# A nanobody interface with a bacterial DinB family protein

Target, a bacterial DinB family protein: MTTSRPAPEEYAPALAGYVGRIGEHEDILQALGRQHADFLAWLGRLPPARGDHRYAPDKWSIKEVVGHLSDTERVFAYRALRIGRGDPTPLPGYDDQAYVPEQRAADRALADLAEEWGAVRGATLTLLRNLPPAGWTRIGVASDHPASVRALAYVIAGHVRHHFEVLEARYT

Starting nanobody, numbered sequentially along its chain: QVQLVESGGGLVQAEGSLRLSCLVSGDISSFDLMGWYRQAPGKQREFVARIINGRIIQYADSVRGRFTISKDNSKKTLYLQMGSLQPEDTAVYYCRLISDDAYWGQGTQVTVSS

In silico complex, binder last:
């Protein structure tokens, strides 16, 4: 096992649902790596025009979901980088909903969004794979709450798992 | 085997002071989060004060300005200096340590009489 599961105090309570989507016996690096391959394969099987599909008028398109996943992971991986390097600086929160329209995902090809997500996850994997053991358990502050590197990794994986399940269940 | 042993609780009059101690024993690789939590009868355990990465101190709003958290690395001891105590501060106070694993102490009772 790469690291032990984070304690509840290592992440904001609102993130508990994402952490809980990672099973007690799953290795977090293996989960992130498998998810990298599986989600790219799934996106690659979609007809290109399917990317604009919404299952309801007020819901994101597939493209917007993929962009949201990239944005969220960039922020969480940035937190993992700084905290993992021992940087004590408290890190700000952000309004993830406000980012989605600014991506202008409708103007991008689904394949381009998939390429971005794949590159983002690739960078996350190389960062986390090369952390020393002490780096995984480091705790900093993000959005006024304690956040450990291992908790951030669990949230990254669980957040994508959540959205992947929604995409499979409702968008296809 | 890591153990956390709290001490310093007791009965105190309102406006009084107490100092809680939490001794950390055993082999520990790091002190990533050390803190105090409390649980009043019939209530959920709540955050009181914590030190994150040995550098960042946070307090619950209800205790800010009255309580001071500190640590002595040479003694592996976490402290909570409690001043201006009120009856609503009555609770069992628990020491928390997060390292590779997470640990709780057994708790120490603080009772504040009017």
């Amino acid at each position: 096992m790469t690291t032990s599961r984070p304690a509840p105090e290592e992440y904001a309570p609102a993130l508990a649902g994402y952490v809980g989507r990672i099973g007690e016996h799953e290795d977090i690096l293996q989960a992130l790596g498998r998810q990298h391959a599986d989600f790219l394969a799934w996106l690659g099987r979609l007809p290109p025009a399917r990317g604009d599909h919404r299952y309801a008028p007020d819901k994101w398109s597939i493209k917007e979901v993929v962009g949201h996943l990239s944005d969220t992971e960039r922020v969480f991986a940035y937190r993992a980088l700084r905290i993992g390097r021992g940087d004590p600086t408290p890190l700000p929160g952000y309004d993830d909903q406000a980012y989605v329209p600014e991506q202008r995902a409708a103007d991008r090809a689904l394949a381009d969004l998939a390429e971005e997500w794949g590159a983002v996850r690739g960078a996350t994997l190389t960062l986390l794979r090369n952390l020393p053991p002490a780096g995984w358990t480091r705790i900093g502050v993000a959005s006024d709450h304690p956040a450990s590197v291992r908790a951030l990794a669990y949230v990254i994986a669980g957040h994508v798992r959540h959205h992947f399940e929604v995409l499979e269940a409702r968008y296809t | 085997q890591v153990q956390l042993v709290e001490s310093g609780g007791g009965l105190v009059q309102a406006e009084g002071s107490l100092r809680l101690s939490c001794l950390v024993s055993g082999d520990i690789s790091s002190f990533d989060l050390m803190g105090w939590y409390r649980q009043a009868p019939g209530k959920q355990r709540e955050f009181v004060a914590r030190i994150i990465n040995g550098r960042i101190i946070q307090y619950a709003d209800s205790v800010r300005g009255r309580f001071t958290i500190s640590k002595d690395n040479s003694k592996k001891t976490l402290y909570l200096q409690m001043g201006s105590l009120q009856p609503e501060d009555t609770a069992v106070y628990y020491c928390r340590l997060i390292s590779d694993d997470a640990y709780w102490g057994q708790g120490t009772q603080v009772t504040v009489s009017s």

Every structure and outcome here is a computer prediction, and none has been measured at the bench.

## The binder's loops and framework

The first design combines R55T in CDR2 with A102G in CDR3, and it underperforms the starting nanobody in silico by a wide margin. The binder's R55 lies against P88 in a target loop, while A102 only grazes the target's A7. Neither replacement keeps a steady contact. Threonine may be too short to reach the proline, but the two swaps cannot be judged separately. The starting nanobody remains the current lead.

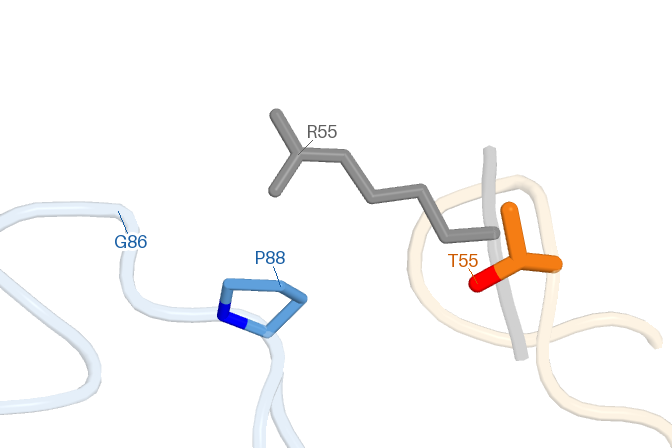
R55T near target G86 and P88, with the old side chain in gray, the new one in orange and target residues in blue. In every panel, a dashed line is a polar contact in that particular model; only those that persist from model to model count as bonds in the text.

Pairing R50F in CDR2 with R96Y in CDR3 is predicted to destabilize the complex severely. In the current lead, R50 rests on the target's P146 and R96 forms a salt bridge with its E9. With aromatic rings in place of both flexible, positive side chains, the binder has no reliable docked position, so there are no new contacts to inspect. Both swaps are dropped.

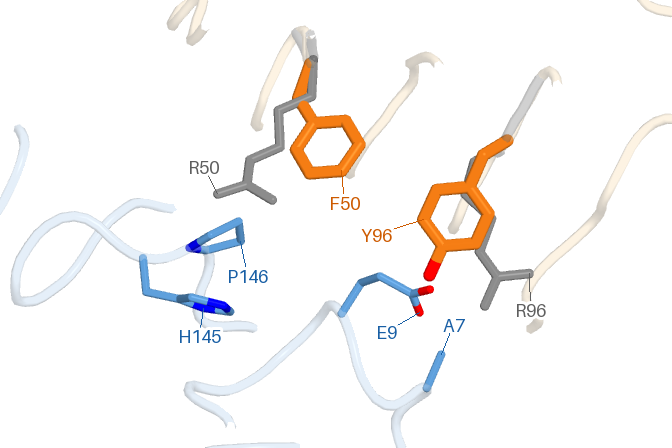
R50F and R96Y laid onto the earlier pose, with target A7, E9, H145 and P146.

With F31A in CDR1, predicted binding is improved. Neither phenylalanine nor alanine makes a steady contact with the target here, so the contacts do not explain the gain. Removing the ring might let the loop settle differently around the binder's D32 and L33, which do touch the target. This design becomes the current lead.

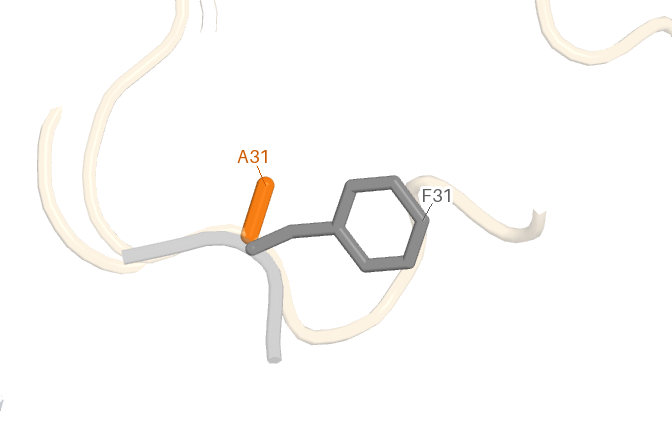
F31A, with no target residue close enough to be drawn.

## Around the target's strands and helices

I52R, in CDR2, is expected to reduce affinity sharply. The binder's I52 nestles against I139, G140, V141 and P146, a largely nonpolar surface on the target's strands. The arginine version cannot be placed on the target with confidence. A compact hydrocarbon suits such a patch, whereas arginine probably brings too much length and a charge that is costly to bury. I52 stays.

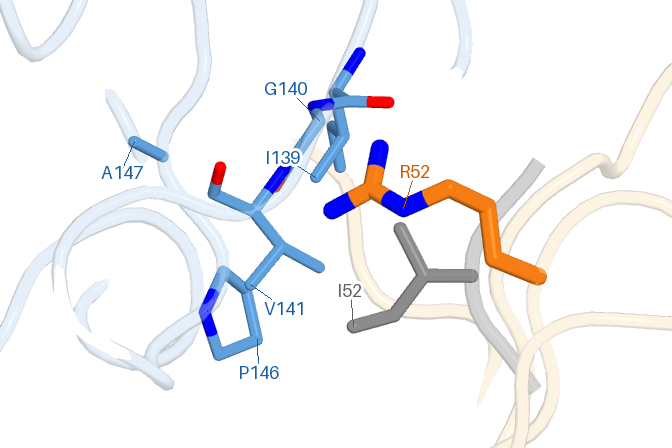
I52R laid onto the earlier pose, with target I139, G140, V141, P146 and A147.

The next design carries L33K in CDR1 and R50S in CDR2, and its predicted binding is greatly reduced. Both original side chains lean on the target's P146, and without them no dependable arrangement emerges. Proline's ring offers a nonpolar face to leucine and to the hydrocarbon stem of arginine. Adding a charge at one position and shortening the other could each spoil that fit, and neither swap is kept.

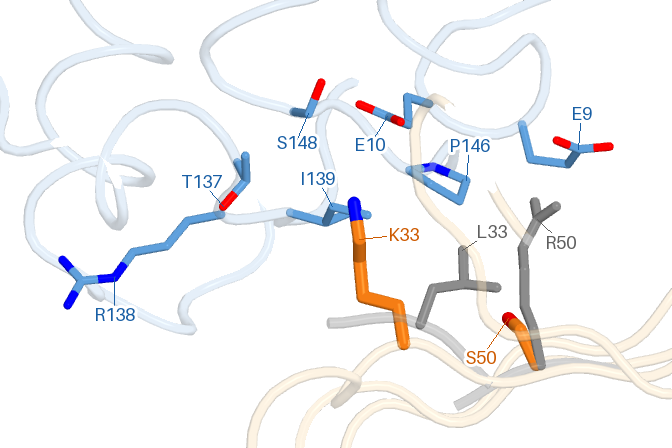
L33K and R50S laid onto the earlier pose, with target residues including E9, E10, I139 and P146.

Q58R, also in CDR2, is predicted to be very harmful. The binder's Q58 hydrogen-bonds to the backbone of target D144, while the arginine design finds no convincing way to dock. A positive charge near an aspartate might look attractive, but the existing bond is to the main chain. It likely depends on the reach and geometry of glutamine's amide, which the current lead retains.

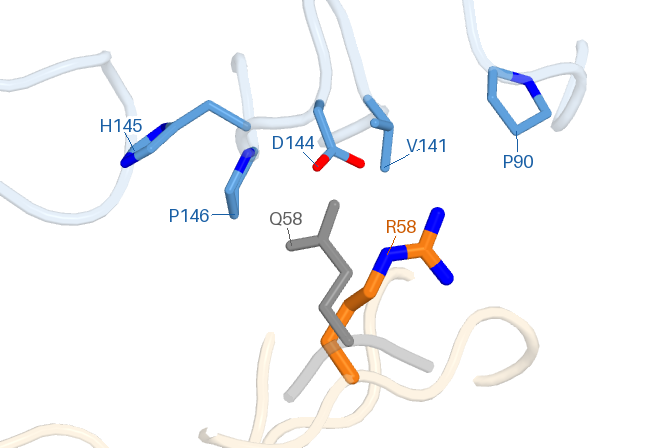
Q58R, with target P90, V141, D144, H145 and P146.

In CDR3, I98Y strongly underperforms the current lead in silico. The binder's I98 fits between the target's helical E10 and strand residue I139. With tyrosine, the placement of the whole binder becomes uncertain. The space may accept a branched aliphatic group more readily than a long, rigid ring, and isoleucine is kept.

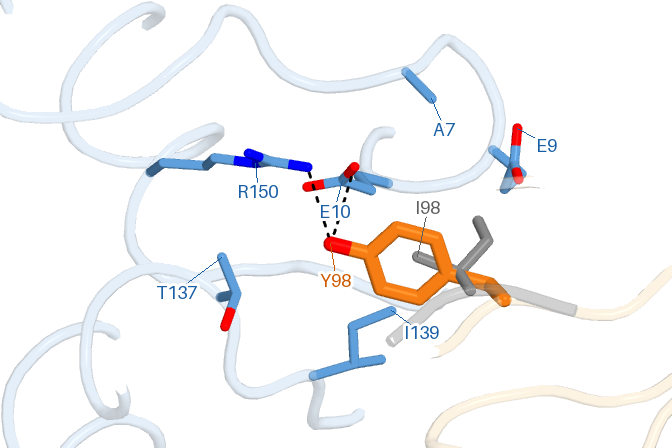
I98Y, with target A7, E9, E10, T137, I139 and R150.

## CDR1 and its neighboring loops

The CDR1 swap D32L is expected to reduce affinity. The binder's D32 touches target I139, and leucine keeps that contact while adding T137. Elsewhere, however, the binder's I52 loses G140 and its I98 loses I139. Leucine appears to shift the surrounding fit without offering a polar group to the target's nearby backbone or threonine hydroxyl. It is not carried forward.

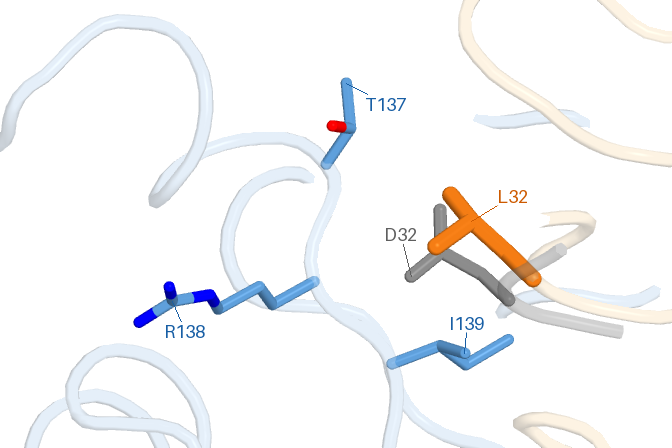
D32L, with target T137, R138 and I139.

Together, R50L in CDR2 and D100I in CDR3 are predicted to destabilize the complex substantially. Leucine only brushes the target's P146, where arginine makes firm contact. In the current lead, the binder's D100 just skims target T137 and R150, while I100 gains a backbone hydrogen bond to R150. That bond does not rescue the pair. Weaker cover over P146 is a plausible cause, though isoleucine may carry its own cost, and both are discarded.

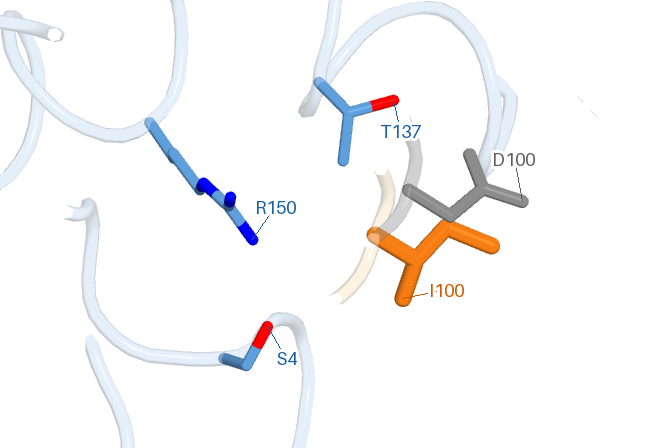
D100I, with target S4, T137 and R150.

Back in CDR1, D32F leaves predicted binding much reduced. Like leucine, phenylalanine touches both T137 and I139 on the target, where aspartate touches I139 alone. These contacts do not account for so large a drop. The two results nevertheless suggest that purely hydrophobic side chains suit this spot poorly, and the current lead is unchanged.

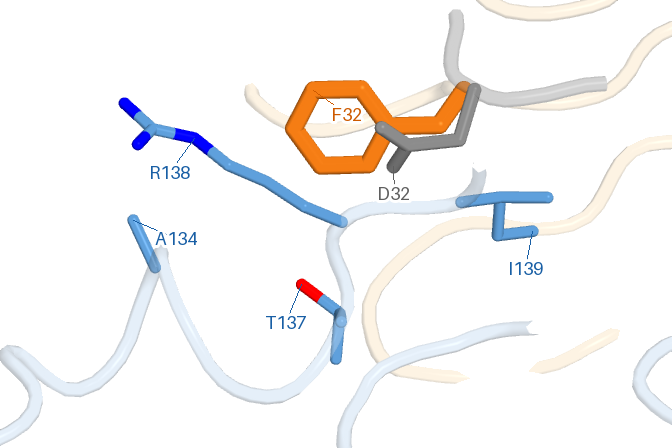
D32F, with target A134, T137, R138 and I139.

A design with L33V in CDR1 and I56L in CDR2 underperforms heavily in silico. The binder's L33 contacts target P146 and its I56 contacts V141, but the new pair yields no trustworthy model of the complex. Both swaps preserve hydrophobicity while moving a branch point, and valine is also shorter. Shape therefore seems to matter in at least one of these positions. Neither swap is retained.

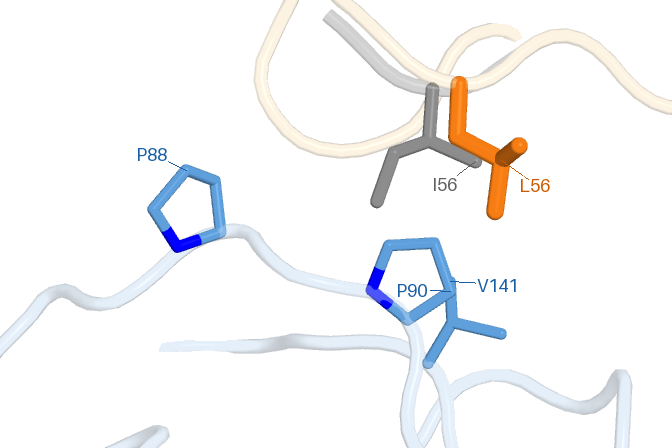
I56L, with target P88, P90 and V141.

The CDR2 swap N53W is predicted to be highly harmful. The binder's N53 has only glancing contact with target P88 and I139, and the tryptophan design has no well-defined bound position. Light contact need not mean spare room: a large indole could crowd the target or distort the binder's loop. N53 remains.

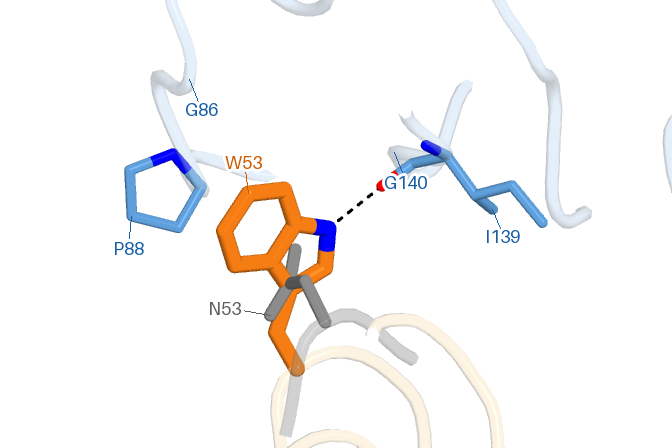
N53W, with target G86, P88, I139 and G140.

With D32R in CDR1 and I57P in CDR2, predicted binding is essentially unchanged. Arginine keeps aspartate's contact with target I139, lies along T137 and R138, and hydrogen-bonds to T137 and the backbone of A134. It also puts a positive charge near R138, while the binder's I52 loses G140 and its I98 loses I139. Position 57 has no steady target contact before or after. Gains and losses may cancel, with any effect of proline on the loop mixed in, and the current lead stands.

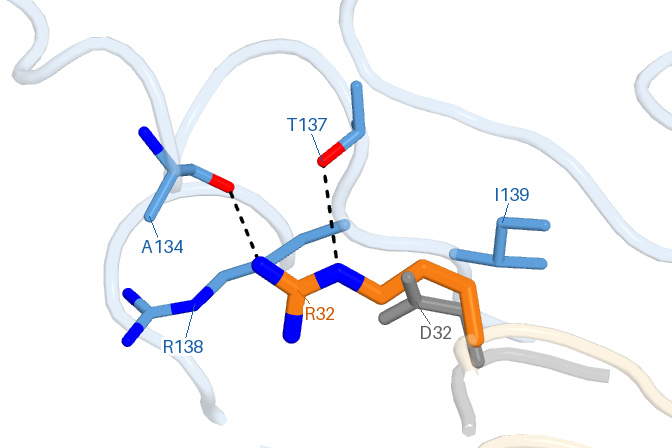
D32R, with target A134, T137, R138 and I139.

## CDR3 and the surface around P146

On its own, R50V in CDR2 is expected to reduce affinity greatly. The binder's R50 lies against target P146, whereas valine leaves the docking unresolved. This single swap shows that changing position 50 can be enough to undo the predicted interface. Arginine's reach and broad, flat tip may cover the proline in a way valine cannot, so R50 stays.

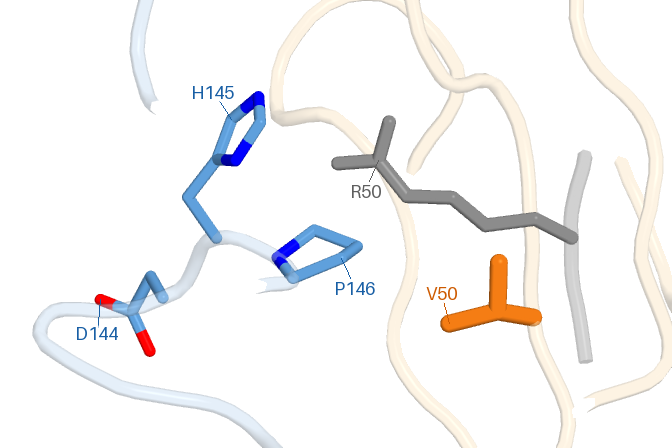
R50V, with target D144, H145 and P146.

The CDR3 pair R96T and S99G is predicted to stabilize the complex. Threonine gives up arginine's salt bridge to target E9 and makes no steady contact. G99 forms a backbone hydrogen bond to target R150, where serine only grazes T137. Meanwhile, the binder's I98 gains E9 and loses I139.

Glycine's flexibility may let CDR3 settle closer to the target's helices, although neither swap can be credited alone. The salt bridge is evidently dispensable in this combination. Both swaps join F31A in the current lead.

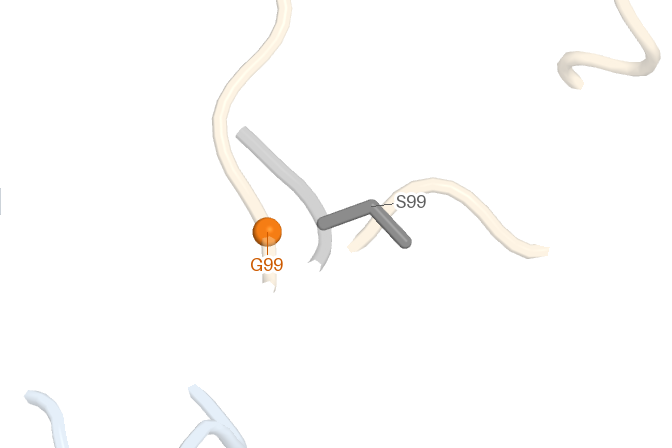
S99G, with no target residue close enough to be drawn.

Combining L33R in CDR1 with R50L in CDR2 is predicted to be severely harmful. The binder's L33 now touches both I139 and P146 on the target, with R50 also against P146. The swapped design has no credible docked structure. It still supplies a leucine and an arginine, but their positions are apparently not interchangeable, and the originals are kept.

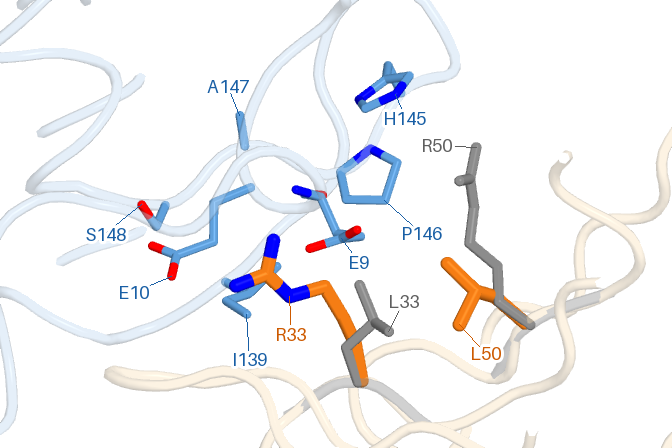
L33R and R50L laid onto the earlier pose, with target residues including I139, H145 and P146.

D32N in CDR1 with D100N in CDR3 outperforms the current lead in silico. N32 preserves aspartate's contact with target I139 and adds a hydrogen bond to the backbone of T137. N100 keeps the backbone hydrogen bond to target R150, but gives up the contact and hydrogen bond that D100 now makes with T137.

Asparagine is about the size of aspartate, yet it is neutral and can donate a hydrogen bond, which plausibly suits the backbone near position 32. Shedding two negative charges might also help near the target's E9 and E10. The gain belongs to the pair, and both swaps enter the current lead.

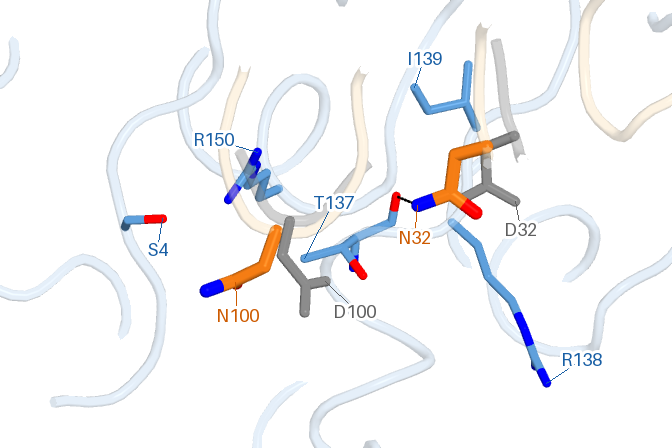
D32N and D100N, with target S4, T137, R138, I139 and R150.

For R50K in CDR2 plus I98F in CDR3, predicted binding is sharply reduced. The binder's R50 meets target P146 and its I98 sits against E9 and E10, but the new design cannot be confidently docked. Lysine preserves the charge without arginine's flat tip, while phenylalanine adds a ring where tyrosine already fares poorly. Either could be responsible, and neither is adopted.

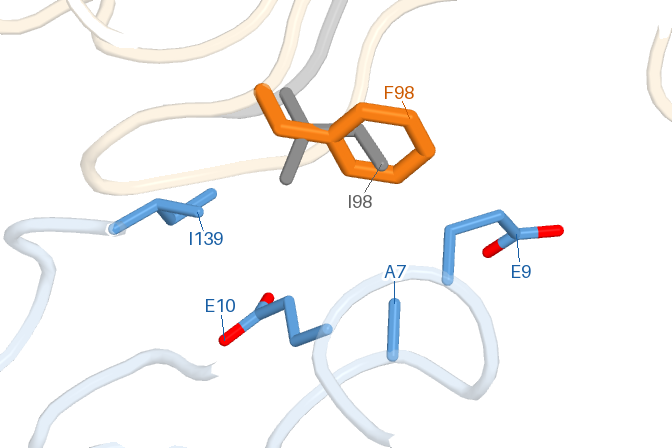
I98F, with target A7, E9, E10 and I139.

## What this target favors in a binder

The best design overall carries F31A, D32N, R96T, S99G and D100N. It far outperforms the starting nanobody in silico, and its interface is modelled with confidence.

Its sequence is: QVQLVESGGGLVQAEGSLRLSCLVSGDISSANLMGWYRQAPGKQREFVARIINGRIIQYADSVRGRFTISKDNSKKTLYLQMGSLQPEDTAVYYCTLIGNDAYWGQGTQVTVSS

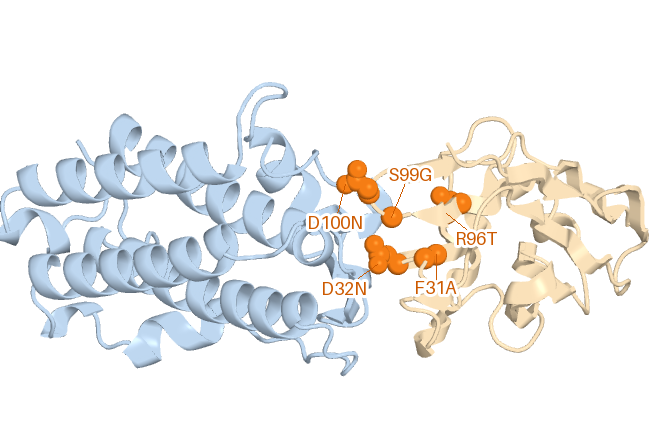
The whole final complex, with the target in pale blue, the binder in pale orange and side chains that differ from the start as orange spheres.

The predictions favor close cover of the target's strand residues I139, G140, V141 and P146. The binder's I52 touches all four, with L33 against I139 and P146, and I56 against V141 and the neighboring P90. These positions appear to want aliphatic side chains of the existing shapes. Arginine is favored at binder position 50, over P146: every design replacing it fares far worse, although only valine is tested alone. The binder's R55 adds contact with target P88.

Around that patch, the models favor neutral amides that bond to the target's backbone: binder N32 to T137, N53 to I139 and Q58 to D144. In CDR3, they favor isoleucine at 98 against target E9 and E10, with framework Y37 and W104 also meeting E9. The binder's G99 and N100 make backbone hydrogen bonds to target R150, in a loop that carries threonine at 96 and needs no salt bridge from there. Alanine is preferred to phenylalanine at binder position 31, away from direct contact.

The predictions argue against arginine at binder positions 52 and 58, bulky rings at 53 and 98, and leucine or phenylalanine at 32. They favor preserving the hydrophobic center and adjusting its rim with small or neutral polar residues.